Student: Which surface does this minibinder cover on its target, an archaeal SprT-like domain-containing protein?

Target: MVILLKLLIKSVLNKGRKEWPTVSTRSGIEYFLSRLSCRYQIGPISVSIRSKIWIREWTNNPKAIACAWREDREMFAAFADSLVTPLHPKCLFLRSWKERNFLRAIIHEFVHLYLRTKHPHIVESHSPEFIAMELDLAREYGIFI

Starting binder: DMYDELDKLDEEEDDAFDEFMDSLDEKNEEFKGKENPKEKLIEYGAKALAKFMKKEKELEKKFVKIQKKNPDNF

The predicted pose of the binder on its target:
């Protein structure tokens, strides 16, 4: 009886969530972003895993752990190796706060690329449009902002 | 450091979840000798789940604060 109750509770905790993206590897991140790129029609995003030092030098930002940019109509995203989170041991039932933070980082960089591509007239980096889209995507994947 | 704070949240959540699961085992043993043990276990389980969900909301608030303290993580 208690085993069945535990399974029911675990099922309730997962109710209504989208399929958990596998973002523990470069290829998993790239696959997740490819689905978003297809949905929003902006073309492929090349993903790299870099050191924090590389990212901070690239962005000239001593706190940066992720970034995204465009170069010659190509799109790129880089994530710190420390930001890439292994799957939580309870991943079938709980998403760790580090995983949620990483998924937010991925969504954050995607929204930058989307707006820079489709709405280049919006010059404010964290515009109301950015905040609204980031929030909608975060909610879709069960991440609160 | 942001990752130290996130580790603390994960530890709190894991401890709360493990405590929740353990309490179901404890109540299951407690109810075995009592009237309507299955109904009592289900009723307790609903209350314990609500308590865990309240803890999840508290952790969400801490998470938002941590993210606001670290706005430039791109």
């Amino acid at each position: 009886m208690v085993i069945l109750l535990k399974l029911l509770i675990k099922s309730v905790l997962n109710k209504g969530r989208k399929e958990w993206p596998t973002v523990s590897t470069r290829s998993g991140i790239e696959y997740f972003l490819s689905r978003l790129s297809c949905r929003y029609q902006i073309g492929p995003i090349s993903v790299s895993i870099r050191s924090k030092i590389w990212i901070r030098e690239w962005t000239n930002n001593p706190k940066a752990i992720a970034c995204a940019w465009r170069e010659d109509r190509e799109m790129f995203a880089a994530f710190a190796d420390s930001l890439v989170t292994p799957l939580h041991p309870k991943c079938l039932f709980l998403r760790s706060w580090k995983e949620r933070n990483f998924l937010r980082a991925i969504i954050h960089e995607f929204v930058h690329l989307y707006l820079r591509t489709k709405h280049p007239h919006i010059v404010e980096s964290h515009s109301p449009e950015f905040i609204a889209m980031e929030l909608d995507l975060a909610r879709e994947y069960g991440i609160f902002i | 450091d942001m990752y130290d704070e996130l580790d603390k949240l994960d530890e709190e959540e894991d401890d709360a979840f493990d405590e929740f699961m353990d309490s179901l085992d404890e109540k299951n043993e407690e109810f075995k000798g009592k009237e309507n043990p299955k109904e009592k276990l289900i009723e307790y389980g609903a209350k314990a789940l609500a308590k865990f969900m309240k803890k999840e909301k508290e952790l969400e608030k801490k998470f938002v604060k941590i993210q606001k303290k670290n706005p430039d993580n791109f």

Tutor: Its two helices cover the target's N-terminal helix and the region around L94, W97, K98, R100 and N101, while its tail reaches target I65 and H108. All structures and binding outcomes here are computed, not measured. Each trial modifies the parent, the best binder so far.

Student: What do D10→E and F74→I do?

Tutor: Together they are predicted to be deleterious. Binder D10, in the first helix, hydrogen-bonds to the target's W97 backbone; the longer glutamate loses that bond. In the tail, I74 keeps target H108 and adds I65, R104 and A105. That points to position 10, though neither substitution is isolated.

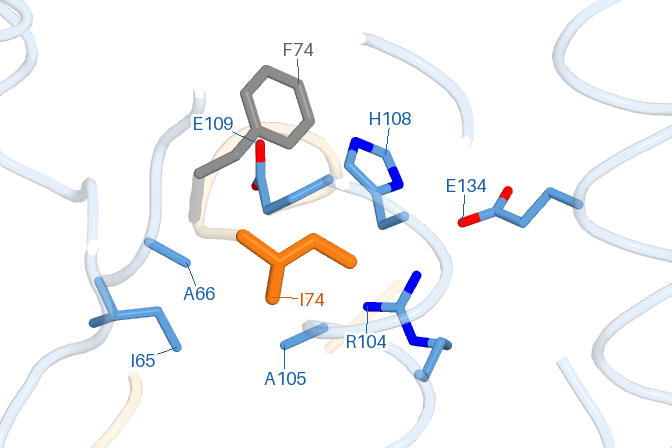
F74→I near target I65, R104 and H108, with the old side chain gray, the new one orange and target residues blue. These views use one predicted model apiece and draw its polar contacts as dashes; the text goes by what most predictions agree on, which may be fewer bonds.

Student: And F63→L?

Tutor: The prediction is strongly deleterious. From the second helix, binder F63 lies against target W97, R100 and N101. With leucine, the complex cannot be placed reliably, suggesting this site needs the broad aromatic ring.

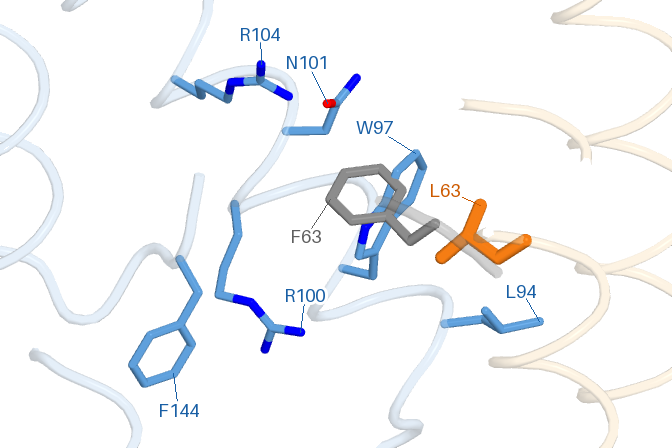
F63→L beside target W97, R100 and N101.

Student: What about D18→I, L24→F and L59→P?

Tutor: This combination is predicted to be strongly deleterious, leaving no dependable binding geometry. In the parent, D18 pairs with target K90, L24 touches target K6, and L59 meets target W97. Proline could disrupt the second helix, but any of the three may contribute.

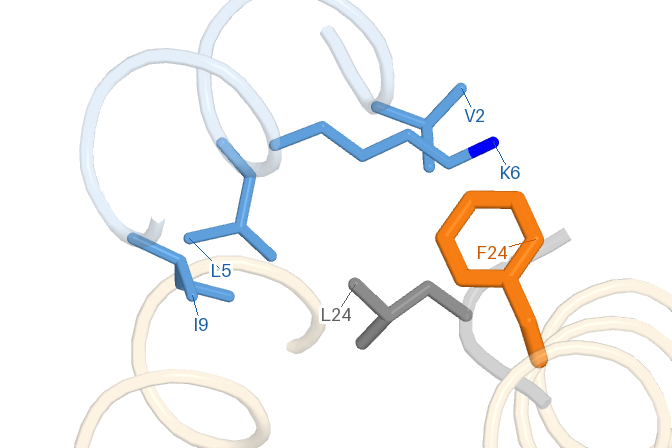
L24→F, laid onto the parent's pose, near target V2, L5, K6 and I9.

Student: Does N73→A matter?

Tutor: It is predicted to be neutral, so the parent stays. The tail's backbone hydrogen bonds to target I65 and A66 give way to contact with A64, apparently at little cost.

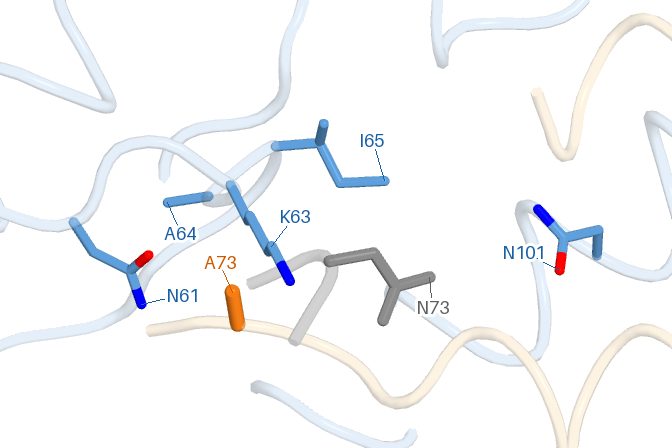
N73→A beside target K63, A64 and I65.

Student: How does L24→R fare?

Tutor: It is predicted to be strongly deleterious. Leucine in the first helix rests against target K6, whereas arginine yields no trustworthy arrangement. A positive charge beside that lysine may be unwelcome; since the phenylalanine variant also suffered, size could matter too.

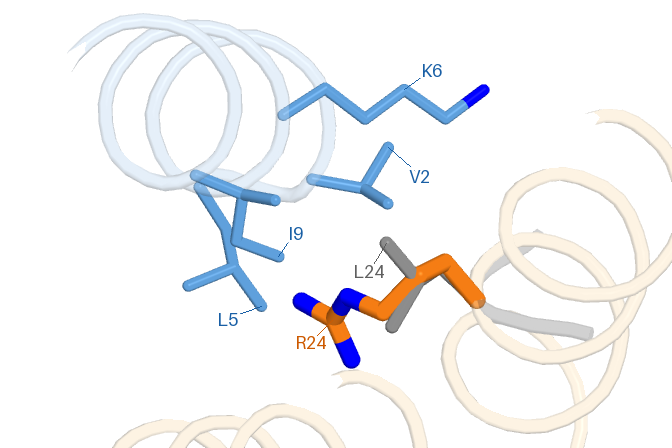
L24→R, laid onto the parent's pose, near target L5, K6 and I9.

Student: And E60→R?

Tutor: A deleterious effect is predicted. Binder E60, in the second helix, touches target W97 and F144. Arginine trades these for a hydrogen bond to the target's F93 backbone and sits close to target R100, where like charges probably repel.

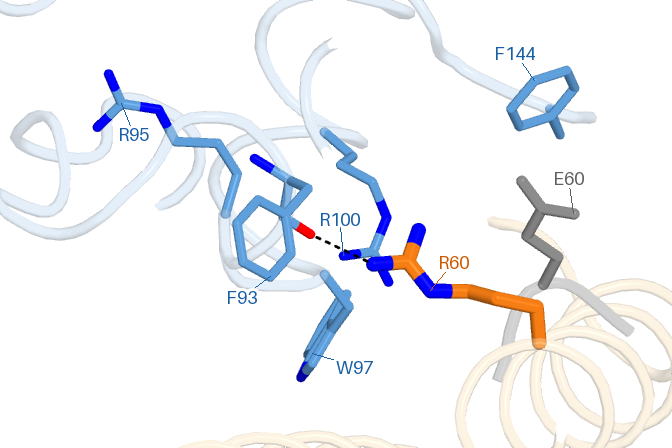
E60→R among target F93, W97, R100 and F144.

Student: What happens with Y3→S?

Tutor: This is predicted to be beneficial and becomes the parent. Near the binder's N-terminus, tyrosine leans on target L83; serine instead hydrogen-bonds to target K98. Either that bond or shedding the bulky ring could help.

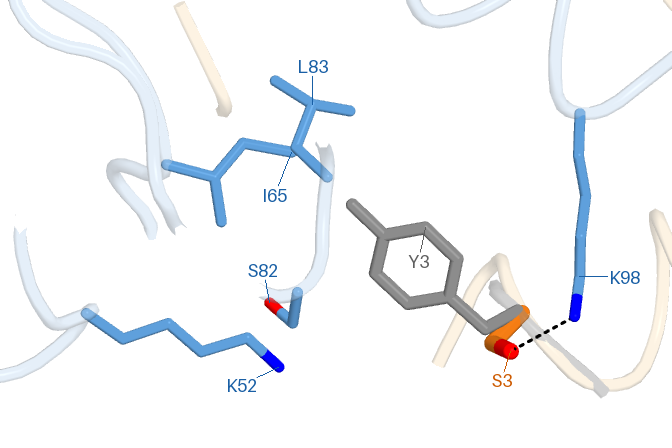
Y3→S near target L83 and K98.

Student: How about M2→L with E60→D?

Tutor: The pair comes out neutral in the prediction and is not kept. Binder position 2 only grazes the target either way. D60 retains target W97 and F144, loses a bond to the I145 backbone and pairs with R100, while binder E13 and E56 lose their bridges to that arginine. The exchanges may cancel.

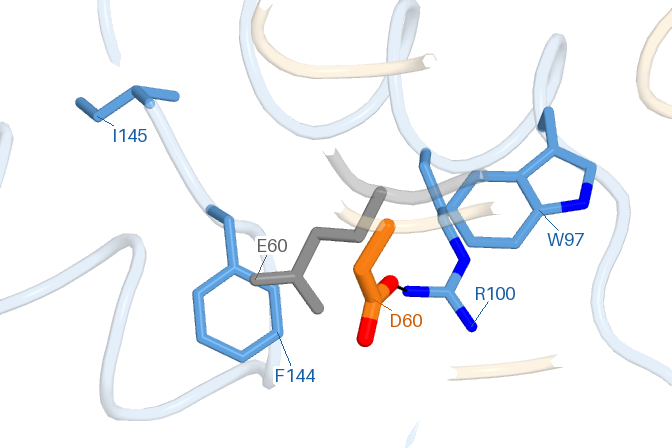
E60→D beside target W97, R100, F144 and I145.

Student: And L6→Y with F63→H?

Tutor: These are predicted to be deleterious. Binder L6 contacts target W97, K98 and N101, but tyrosine meets I65 instead. H63 hydrogen-bonds to target N101 while giving up W97, R100, I143 and F144. Lost nonpolar coverage around W97 is a plausible cause, through either substitution.

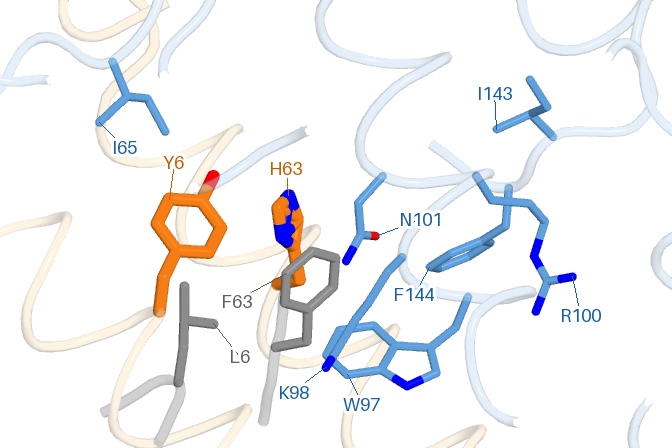
F63→H and L6→Y around target I65, W97, K98 and N101.

Student: What do E13→Q and D14→E bring?

Tutor: They are predicted to be beneficial, and both are carried forward. In the first helix, position 13 exchanges its salt bridge with target R100 for contact with L94 and W97 and a hydrogen bond to the R95 backbone. E14 keeps the bond to target H88 but loses the bridge to K90. Binder D10 also gains the target's K98 backbone. A closer fit to this loop may outweigh the lost charge pairs.

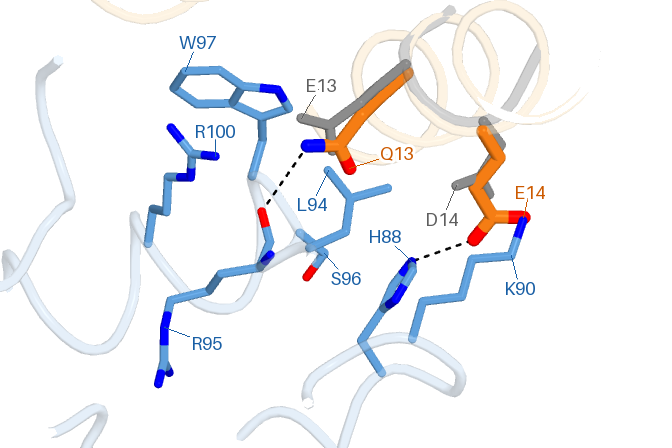
E13→Q and D14→E near target H88, K90, R95 and R100.

Student: What about F52→I and E56→Q?

Tutor: Their predicted effect is neutral, leaving the parent unchanged. In the second helix, I52 keeps target L13 but loses L94, and Q56 gives up the salt bridge to target R100. Binder Q13 gains a bond to target W97, which may compensate.

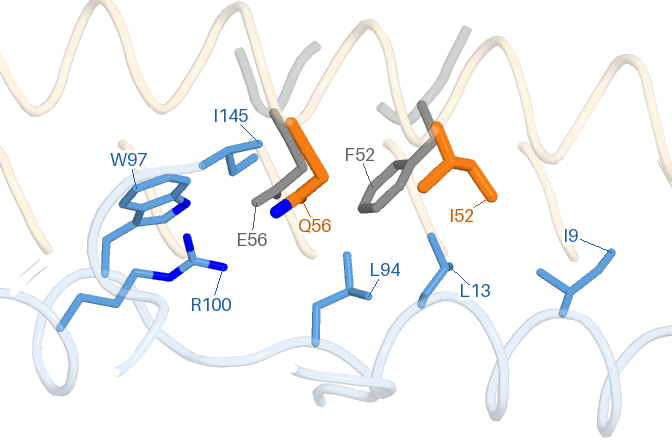
E56→Q and F52→I near target L13, L94 and R100.

Student: And L6→Q with L49→V?

Tutor: Together they are predicted to be strongly deleterious. Q6 keeps target N101 but loses K98, and the shorter V49 touches target I9 instead of L13. Binder Q67 and N73 also lose hydrogen bonds. Trimming nonpolar surface on both helices may unsettle the whole interface.

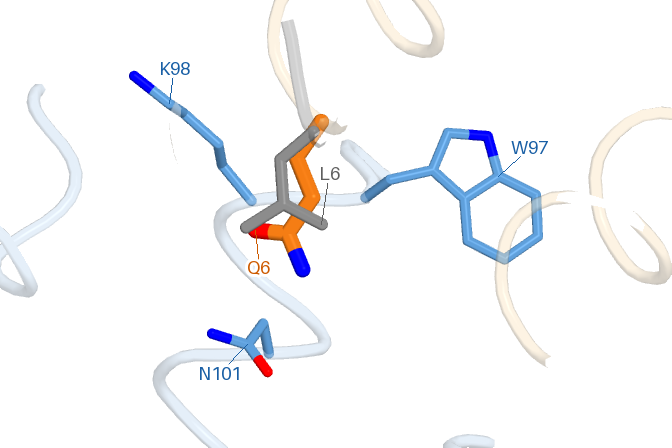
L6→Q beside target W97, K98 and N101.

Student: Does F17→L change anything?

Tutor: It is predicted to be neutral and is not adopted. Phenylalanine in the first helix touches target K10, F93 and L94; leucine keeps only F93, while binder Q13 gains a bond to target W97. The ring seems dispensable.

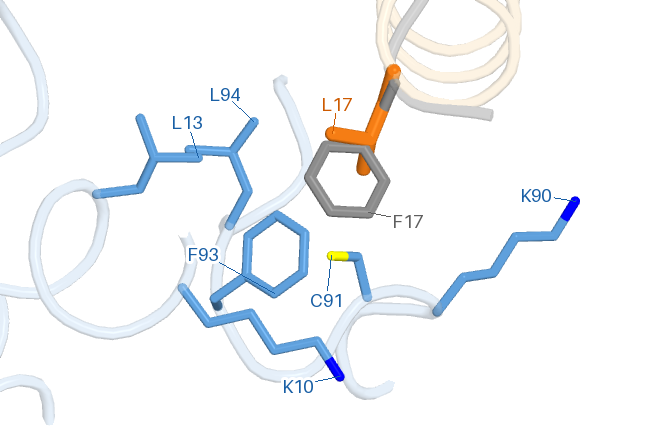
F17→L near target K10, F93 and L94.

Student: What about S3→L, F52→W and N73→A?

Tutor: The trio is predicted to be beneficial and becomes the parent. S3 by now only brushes target K98, whereas L3 nestles against S82 and L83. W52 retains target L13 and L94, and A73 keeps the backbone bonds to I65 and A66 here. N73→A alone was neutral on an earlier parent, so added nonpolar contact at 3 or 52 may be responsible.

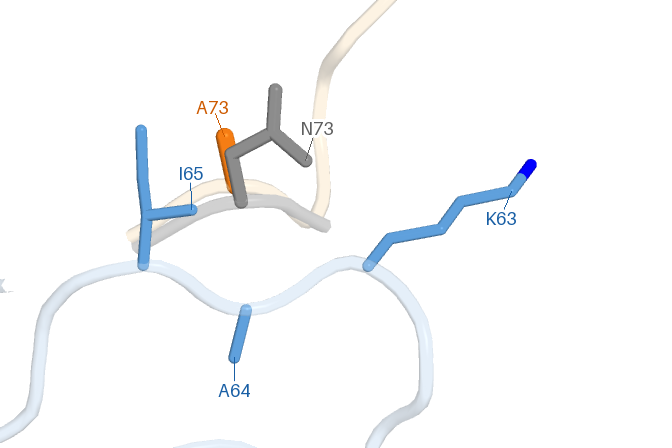
N73→A next to target K63, A64 and I65.

Student: And D10→M?

Tutor: The predicted effect is strongly deleterious. Binder D10 hydrogen-bonds to the backbone of target W97 and K98; methionine loses both bonds and merely skims the site. Considering the earlier glutamate too, aspartate's short reach and its carboxylate both seem to matter.

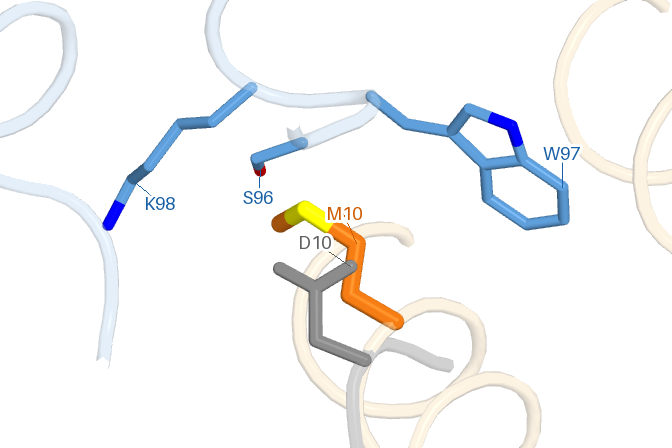
D10→M beside target S96, W97 and K98.

Student: How does F17→L fare on this parent?

Tutor: Again it is predicted to be neutral, and the parent stands. Leucine keeps target F93 but loses L94, and binder Q13 loses its bond to the target's R95 backbone. The contacts don't explain why this costs so little.

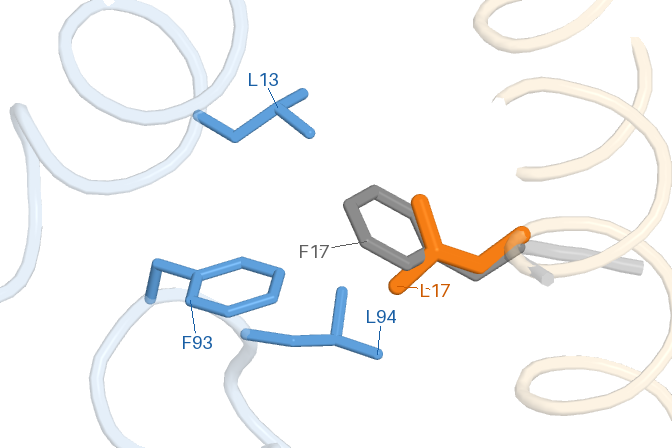
F17→L near target L13, F93 and L94.

Student: Which design is best overall?

Tutor: The one carrying Y3→L, E13→Q, D14→E, F52→W and N73→A. It is predicted to be far better than the start, with a confidently modelled interface.

Final binder: DMLDELDKLDEEQEDAFDEFMDSLDEKNEEFKGKENPKEKLIEYGAKALAKWMKKEKELEKKFVKIQKKNPDAF

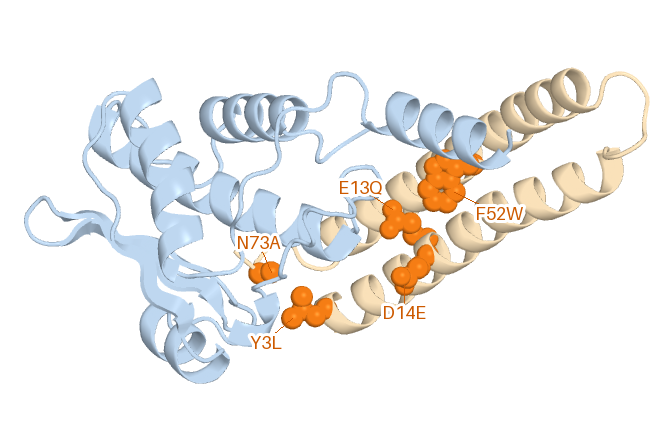
The final complex, with the target pale blue, the binder pale orange and side chains differing from the start as orange spheres.

Student: What does this target want from a binder?

Tutor: The predictions favor two anchors around target W97: aspartate at binder position 10, bonded to the backbone, and phenylalanine at 63. They also favor leucine at 24 against target K6 and, on evidence from combined substitutions, leucines at 6 and 49 and glutamine at 13 with glutamate at 14. Position 60 suits an acidic residue, and position 3 does better with serine, or leucine in combination, than with tyrosine. Positions 17, 52 and 73 appear tolerant.

The predictions argue against arginine at 24 or 60, beside the target's positive charges, against longer side chains at 10 or smaller ones at 63, and probably against proline within the second helix.